Target, a DUF977 family protein from Escherichia coli: MGAIYTEEQRERLQRHIVDLVRKNGRMTMPQLASTTYASHDSIRRYLKMLVSQGEVYVVSGKGVFLSEGVYREWLASSARKARVIRKTSTKNRVKPEHNRNRLI

Starting design, a 92-residue minibinder: DLSEEQLELILLILLDALAENDEEGVRYMLRRIRRHSKENAEAVKNFFLRFMSNPESLAAFGFSEEQVRRFRRMFLRIFEEVELELEREESQ

The site is mostly helical. It includes the target's Tyr5, Glu8, Gln9, Arg12, Leu13 and His16, a stretch from Ala33 to Thr36, the loop of Tyr37, Ala38 and Ser39, and then Ser42, Arg45 and Tyr46. The binder meets it mainly with its first two helices. Each round makes one edit to the working design, the best version so far. All structures and outcomes here are computed predictions, and none has been measured experimentally.

Problem: Is the p.Ala59Arg variant, edited in helix 4, a stronger or weaker binder than the starting design?

Solution: Neither; it is predicted to be about on par. Neither the small alanine nor the long, charged arginine keeps steady contact with the target. A salt bridge from binder Glu8 to target Arg12 disappears at no evident cost. The edit is not kept.

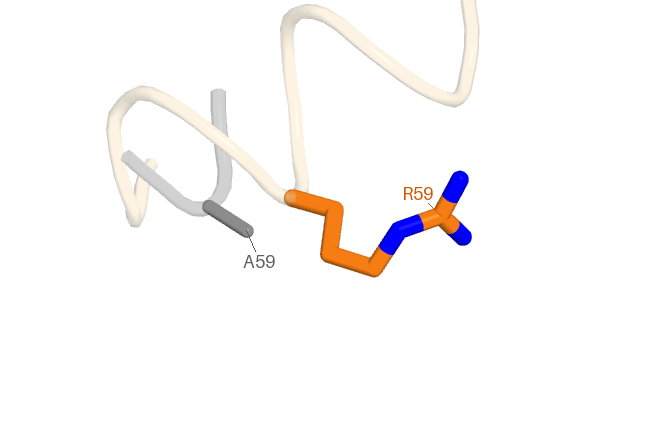
The p.Ala59Arg edit, with no target residue near enough to draw; in close-ups the old side chain is gray, the new one orange and target residues blue. These views use one predicted model apiece and draw its polar contacts as dashes; the discussion ignores those that don't recur across predictions.

Problem: After p.Tyr28Glu in helix 2, does the binder bind more or less avidly?

Solution: Far less avidly, the prediction says. The tyrosine lies against Ala38 and Ser39 of the target's loop, whereas the glutamate variant cannot be placed reliably. A flexible, charged side chain probably makes a poor substitute for the ring's broad surface. Tyr28 stays.

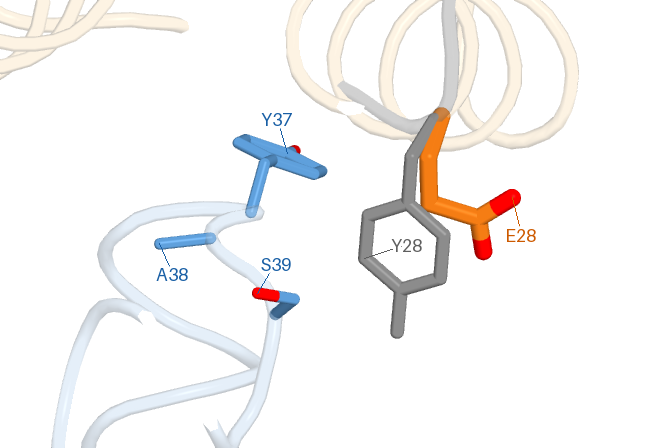
The p.Tyr28Glu variant laid onto the earlier design's pose, beside target Tyr37, Ala38 and Ser39.

Problem: Does p.Ile13Val, in helix 1, improve binding?

Solution: No, it is a large predicted regression. The isoleucine nestles among target Leu13, Thr36, Ala38 and Tyr46, and with valine no dependable binding arrangement emerges. Valine is also hydrophobic and branched, but one carbon smaller, which suggests that this pocket needs to be filled closely. Ile13 is retained.

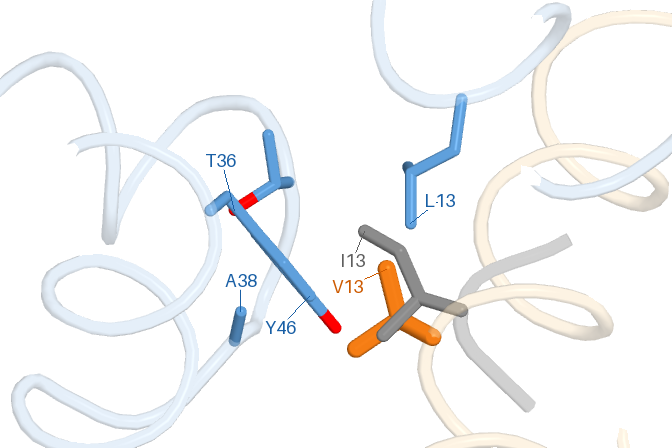
The p.Ile13Val edit among target Leu13, Thr36, Ala38 and Tyr46.

Problem: Is binding impaired by p.Leu12Gln in helix 1?

Solution: Yes, severely, according to the model. The leucine rests against target Gln9, Arg12 and Leu13, while the glutamine variant's position is uncertain. Although Gln9 and Arg12 have polar tips, their carbon stems can join the target's leucine in a greasy surface that an amide would likely suit badly. The edit is dropped.

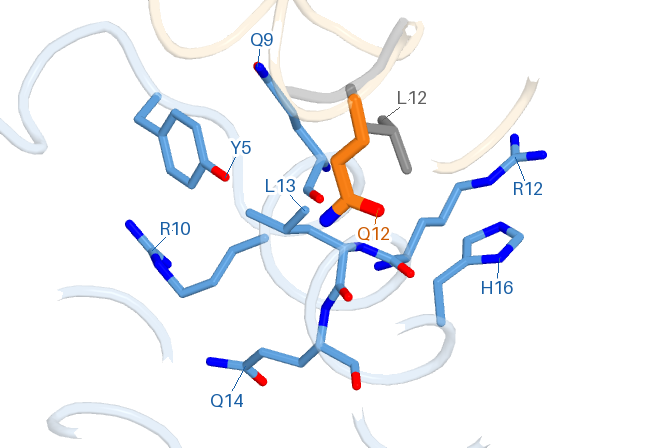
The p.Leu12Gln variant laid onto the earlier design's pose, near target Gln9, Arg12, Leu13 and His16.

Problem: Is the p.Leu12Val variant a stronger or weaker binder than the working design?

Solution: Weaker in the prediction, though less drastically than with glutamine. Again, leucine's contacts with target Gln9, Arg12 and Leu13 give way to an uncertain placement. Together, these substitutions suggest that the position needs both nonpolar character and reach, and valine supplies only the first. Leu12 stays.

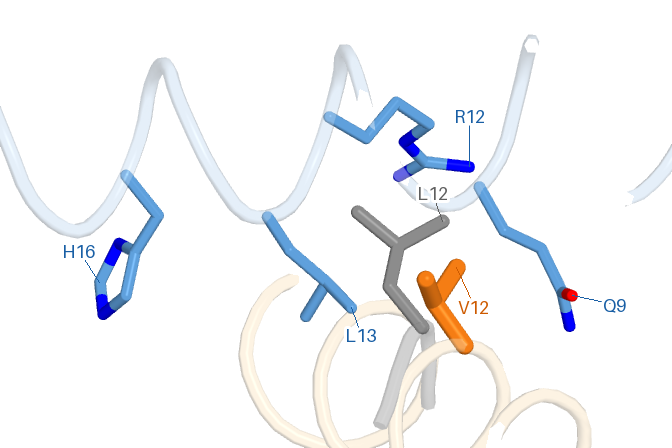
The p.Leu12Val edit beside target Gln9, Arg12, Leu13 and His16.

Problem: After p.Phe63Leu, in the loop following helix 4, does the binder bind more or less avidly?

Solution: Less avidly, the model suggests. The phenylalanine only grazes target Ile4 and Gln9, yet the leucine variant has no trustworthy placement. Such light contacts do not explain the loss; the ring may help hold the binder's own shape. Phe63 remains.

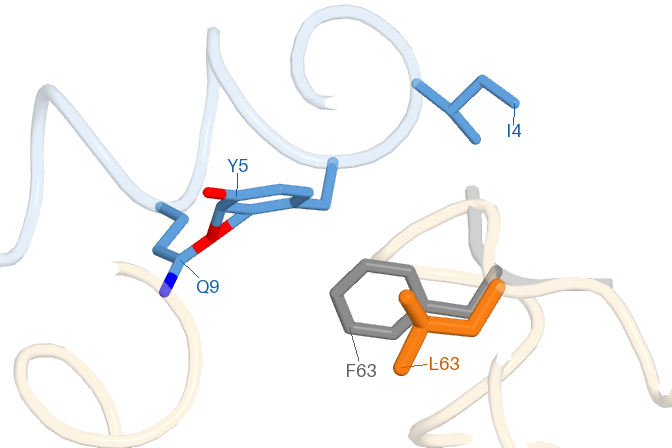
The p.Phe63Leu edit near target Ile4, Tyr5 and Gln9.

Problem: Does p.Gly25Glu, in helix 2, improve binding?

Solution: Yes, it is a large predicted improvement. Glycine makes no steady contact, but glutamate hydrogen-bonds to the backbone of target Ser39 and to the side chains of Ser39 and Ser42. A carboxylate is a good acceptor for backbone NH and serine hydroxyl groups, so it plausibly anchors this edge of the site. Replacing glycine may also steady the helix.

Other contacts shift too. Binder Gln6 now touches target Thr35 and hydrogen-bonds to its backbone, and binder Ile10 meets target Thr36. Binder Glu8, Leu12 and Met29 lose their links to target Arg12, Gln9 and Tyr37, respectively. This variant becomes the working design.

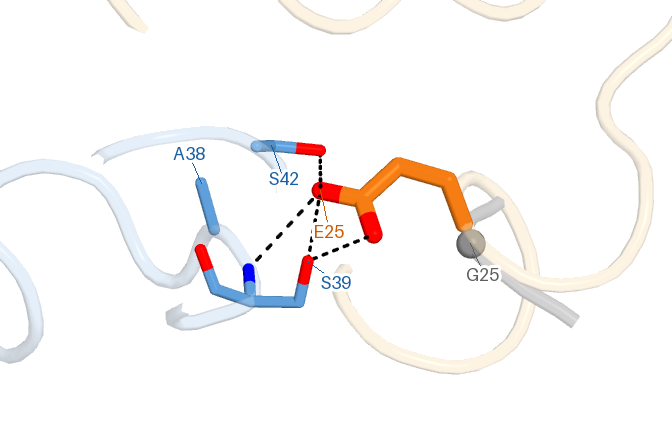
The p.Gly25Glu edit beside target Ala38, Ser39 and Ser42.

Problem: Is binding impaired by p.Phe63Tyr in the binder's loop?

Solution: No, predicted binding is preserved. In the working design the phenylalanine leans on target Tyr5, whereas tyrosine hydrogen-bonds to target Gln9. The new bond brings no clear gain, but tolerance of tyrosine and not leucine fits a preference for an aromatic ring. The edit is not adopted.

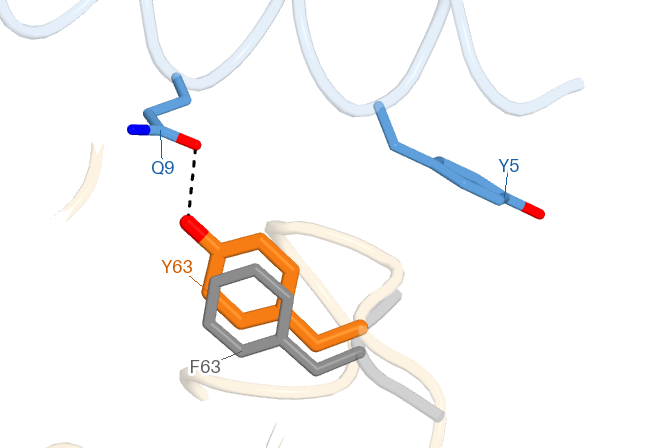
The p.Phe63Tyr edit near target Tyr5 and Gln9.

Problem: Is the p.Leu9Ser variant, edited in helix 1, a stronger or weaker binder than the working design?

Solution: Much weaker, by prediction. Leucine touches target His16 and Thr36; serine stays against His16 and hydrogen-bonds to it, but loses Thr36. Binder Gln6 also lets go of target Thr35, and binder Glu8 of target His16. New contacts from binder Asp16 to target Tyr5 and Leu13, and from binder Met29 to target Tyr37, do not compensate. Nonpolar bulk appears to be worth more here than a hydrogen bond, and Leu9 stays.

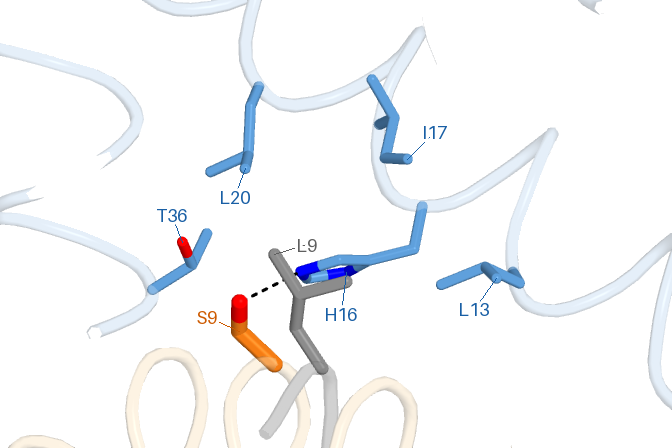
The p.Leu9Ser edit among target Leu13, His16, Leu20 and Thr36.

Problem: After p.Ala60Arg in helix 4, does the binder bind more or less avidly?

Solution: More avidly, the model predicts. Alanine just brushes target Glu8, while arginine lies against it. The added surface and opposite charge may account for the gain, although no salt bridge is seen and the arginine also comes near the like charge of target Arg12. The edit joins Glu25 in the working design.

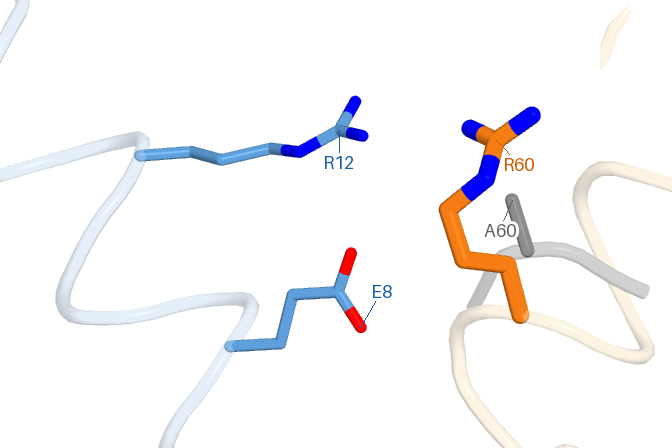
The p.Ala60Arg edit beside target Glu8 and Arg12.

Problem: With Arg60 in place, does p.Phe63Tyr improve binding?

Solution: No, predicted binding is neither better nor worse. The loop phenylalanine now has no steady target contact, and tyrosine again hydrogen-bonds to target Gln9. That bond may merely replace one with water. Phe63 is kept.

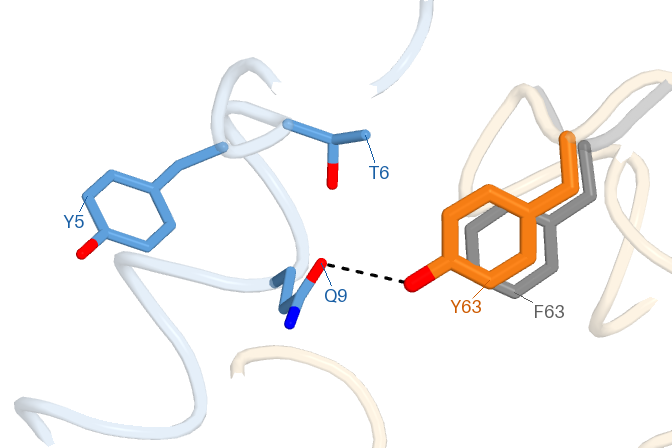
The p.Phe63Tyr edit near target Tyr5, Thr6 and Gln9.

Problem: Is binding impaired by p.His36Asp in helix 2?

Solution: No, it is expected to hold. Histidine and aspartate both touch target Tyr37 and hydrogen-bond to it. Either can accept a bond from a tyrosine hydroxyl, which may be why the change in shape and charge is tolerated. The working design keeps His36.

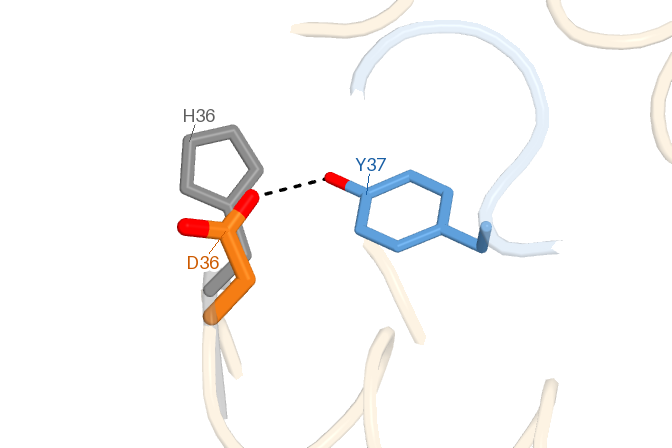
The p.His36Asp edit beside target Tyr37.

Problem: Is the p.Glu39Pro variant, edited in helix 3, a stronger or weaker binder than the working design?

Solution: Neither; the two are modelled as about equal. Neither residue engages the target steadily, though binder Met29 regains contact with target Tyr37. Proline often disrupts helices but can fit near their start, as it may here. The edit is left out.

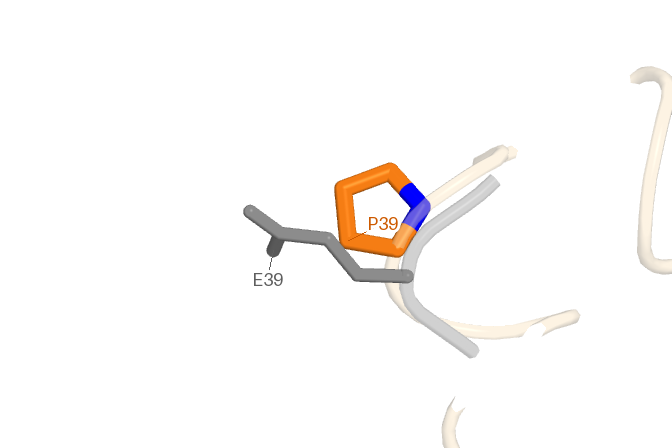
The p.Glu39Pro edit, with no target residue close enough to draw.

Problem: After p.Arg32Asn in helix 2, does the binder bind more or less avidly?

Solution: Apparently neither; predicted binding looks unchanged. Arginine hydrogen-bonds to the backbone of target Ala33, Tyr37 and Ala38 and lies along Tyr37. The shorter asparagine keeps only the backbone bond to Tyr37 and the contact with that residue, suggesting that the other bonds add little. Arg32 remains.

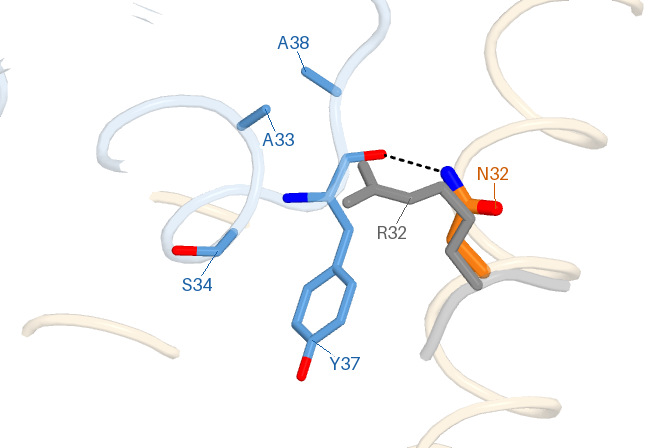
The p.Arg32Asn edit near target Ala33, Ser34, Tyr37 and Ala38.

Problem: Does p.Met29Gln, in helix 2, improve binding?

Solution: No, the model shows a large regression. Methionine sits against target Ala38, and the glutamine variant cannot be positioned with confidence. The side chains are similar in length, so polarity is the likely problem, either at the interface or between the binder's own helices. Met29 stays.

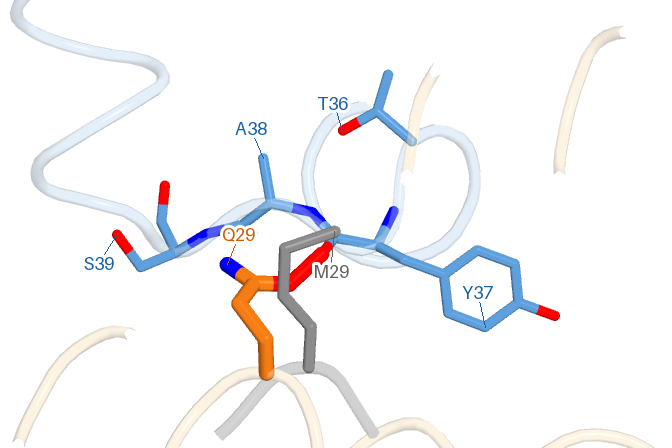
The p.Met29Gln edit beside target Thr36, Tyr37, Ala38 and Ser39.

Problem: Is binding impaired by p.Ala59Arg now that Glu25 and Arg60 are present?

Solution: No, it is preserved in the prediction. As before, neither alanine nor arginine at this helix 4 position holds a target contact. The benefit of arginine next door therefore seems to depend on placement rather than on added positive charge alone. The edit is not carried forward.

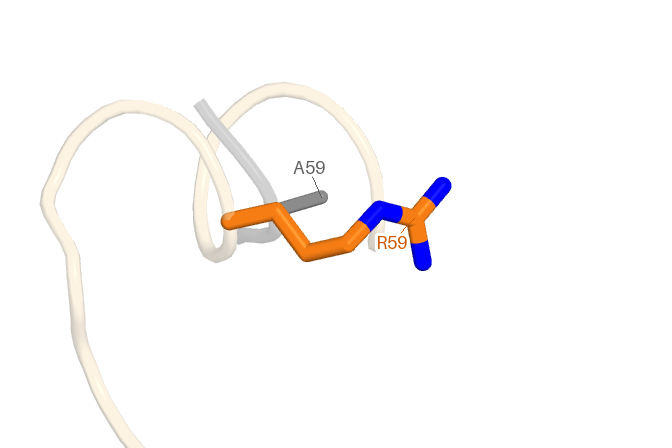
The p.Ala59Arg edit, with no target residue within drawing range.

Problem: Is the p.Phe61Met variant, edited in helix 4, a stronger or weaker binder than the working design?

Solution: Neither; predicted binding is about level. Phenylalanine touches target Glu8 and Gln9, and methionine keeps only Gln9. A sizeable nonpolar side chain seems sufficient here, even without a ring. Phe61 is retained.

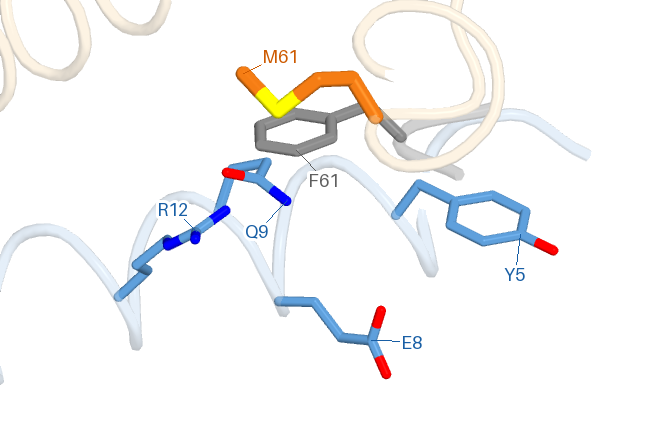
The p.Phe61Met edit near target Tyr5, Glu8, Gln9 and Arg12.

Problem: After p.Glu5Ser in helix 1, does the binder bind more or less avidly?

Solution: Neither, as far as the model can tell. The glutamate's starting salt bridge with target Lys23 is already absent from the working design, and both glutamate and serine merely skim target His16. There seems to be little to lose or gain, and Glu5 stays.

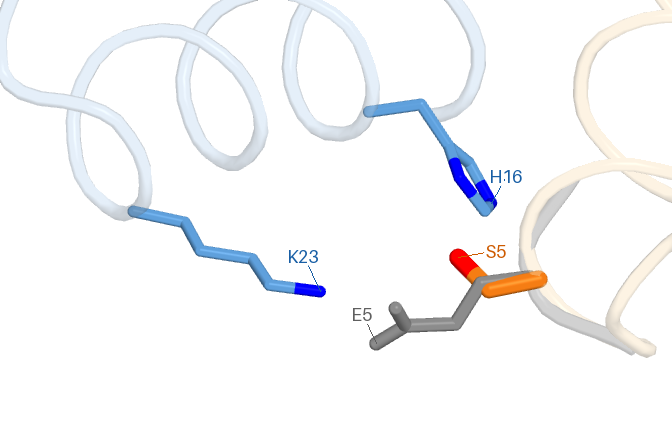
The p.Glu5Ser edit near target His16 and Lys23.

The best design overall carries p.Gly25Glu and p.Ala60Arg. It is predicted to bind far better than the starting design, with a confidently modelled interface.

Final design: DLSEEQLELILLILLDALAENDEEEVRYMLRRIRRHSKENAEAVKNFFLRFMSNPESLARFGFSEEQVRRFRRMFLRIFEEVELELEREESQ

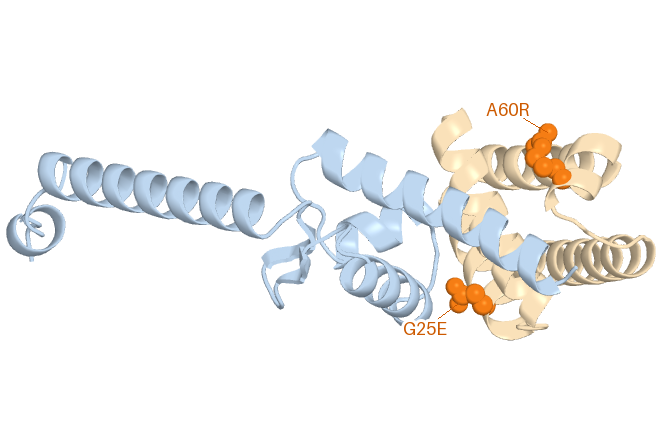
The whole final complex, with the target pale blue, the binder pale orange and the side chains that differ from the start as orange spheres.

The predictions favor a binder with a well-filled nonpolar center. In helix 1, that means Leu9, Leu12 and Ile13 covering the surface around target Leu13, from Arg12 and His16 across to Thr36 and Tyr46. In helix 2, it means the ring of Tyr28 and the nonpolar chain of Met29 against the target's loop at Ala38. Smaller or more polar replacements are the ones to avoid, since every one tried at these positions lowers predicted binding, even when it adds a hydrogen bond.

At the edges, the predictions favor a carboxylate at binder position 25 facing target Ser39 and Ser42, an arginine at 60 against target Glu8, and an aromatic ring at 63. Binder Asp16 forms a salt bridge with target Arg45 and a hydrogen bond with Tyr46, but no edit tests its importance. There is more freedom at binder positions 32 and 36, where other polar residues can keep the contact with target Tyr37, and at 61, where methionine serves about as well as phenylalanine. The edits tried at binder positions 5, 39 and 59, which have little or no hold on the target, leave predicted binding about the same.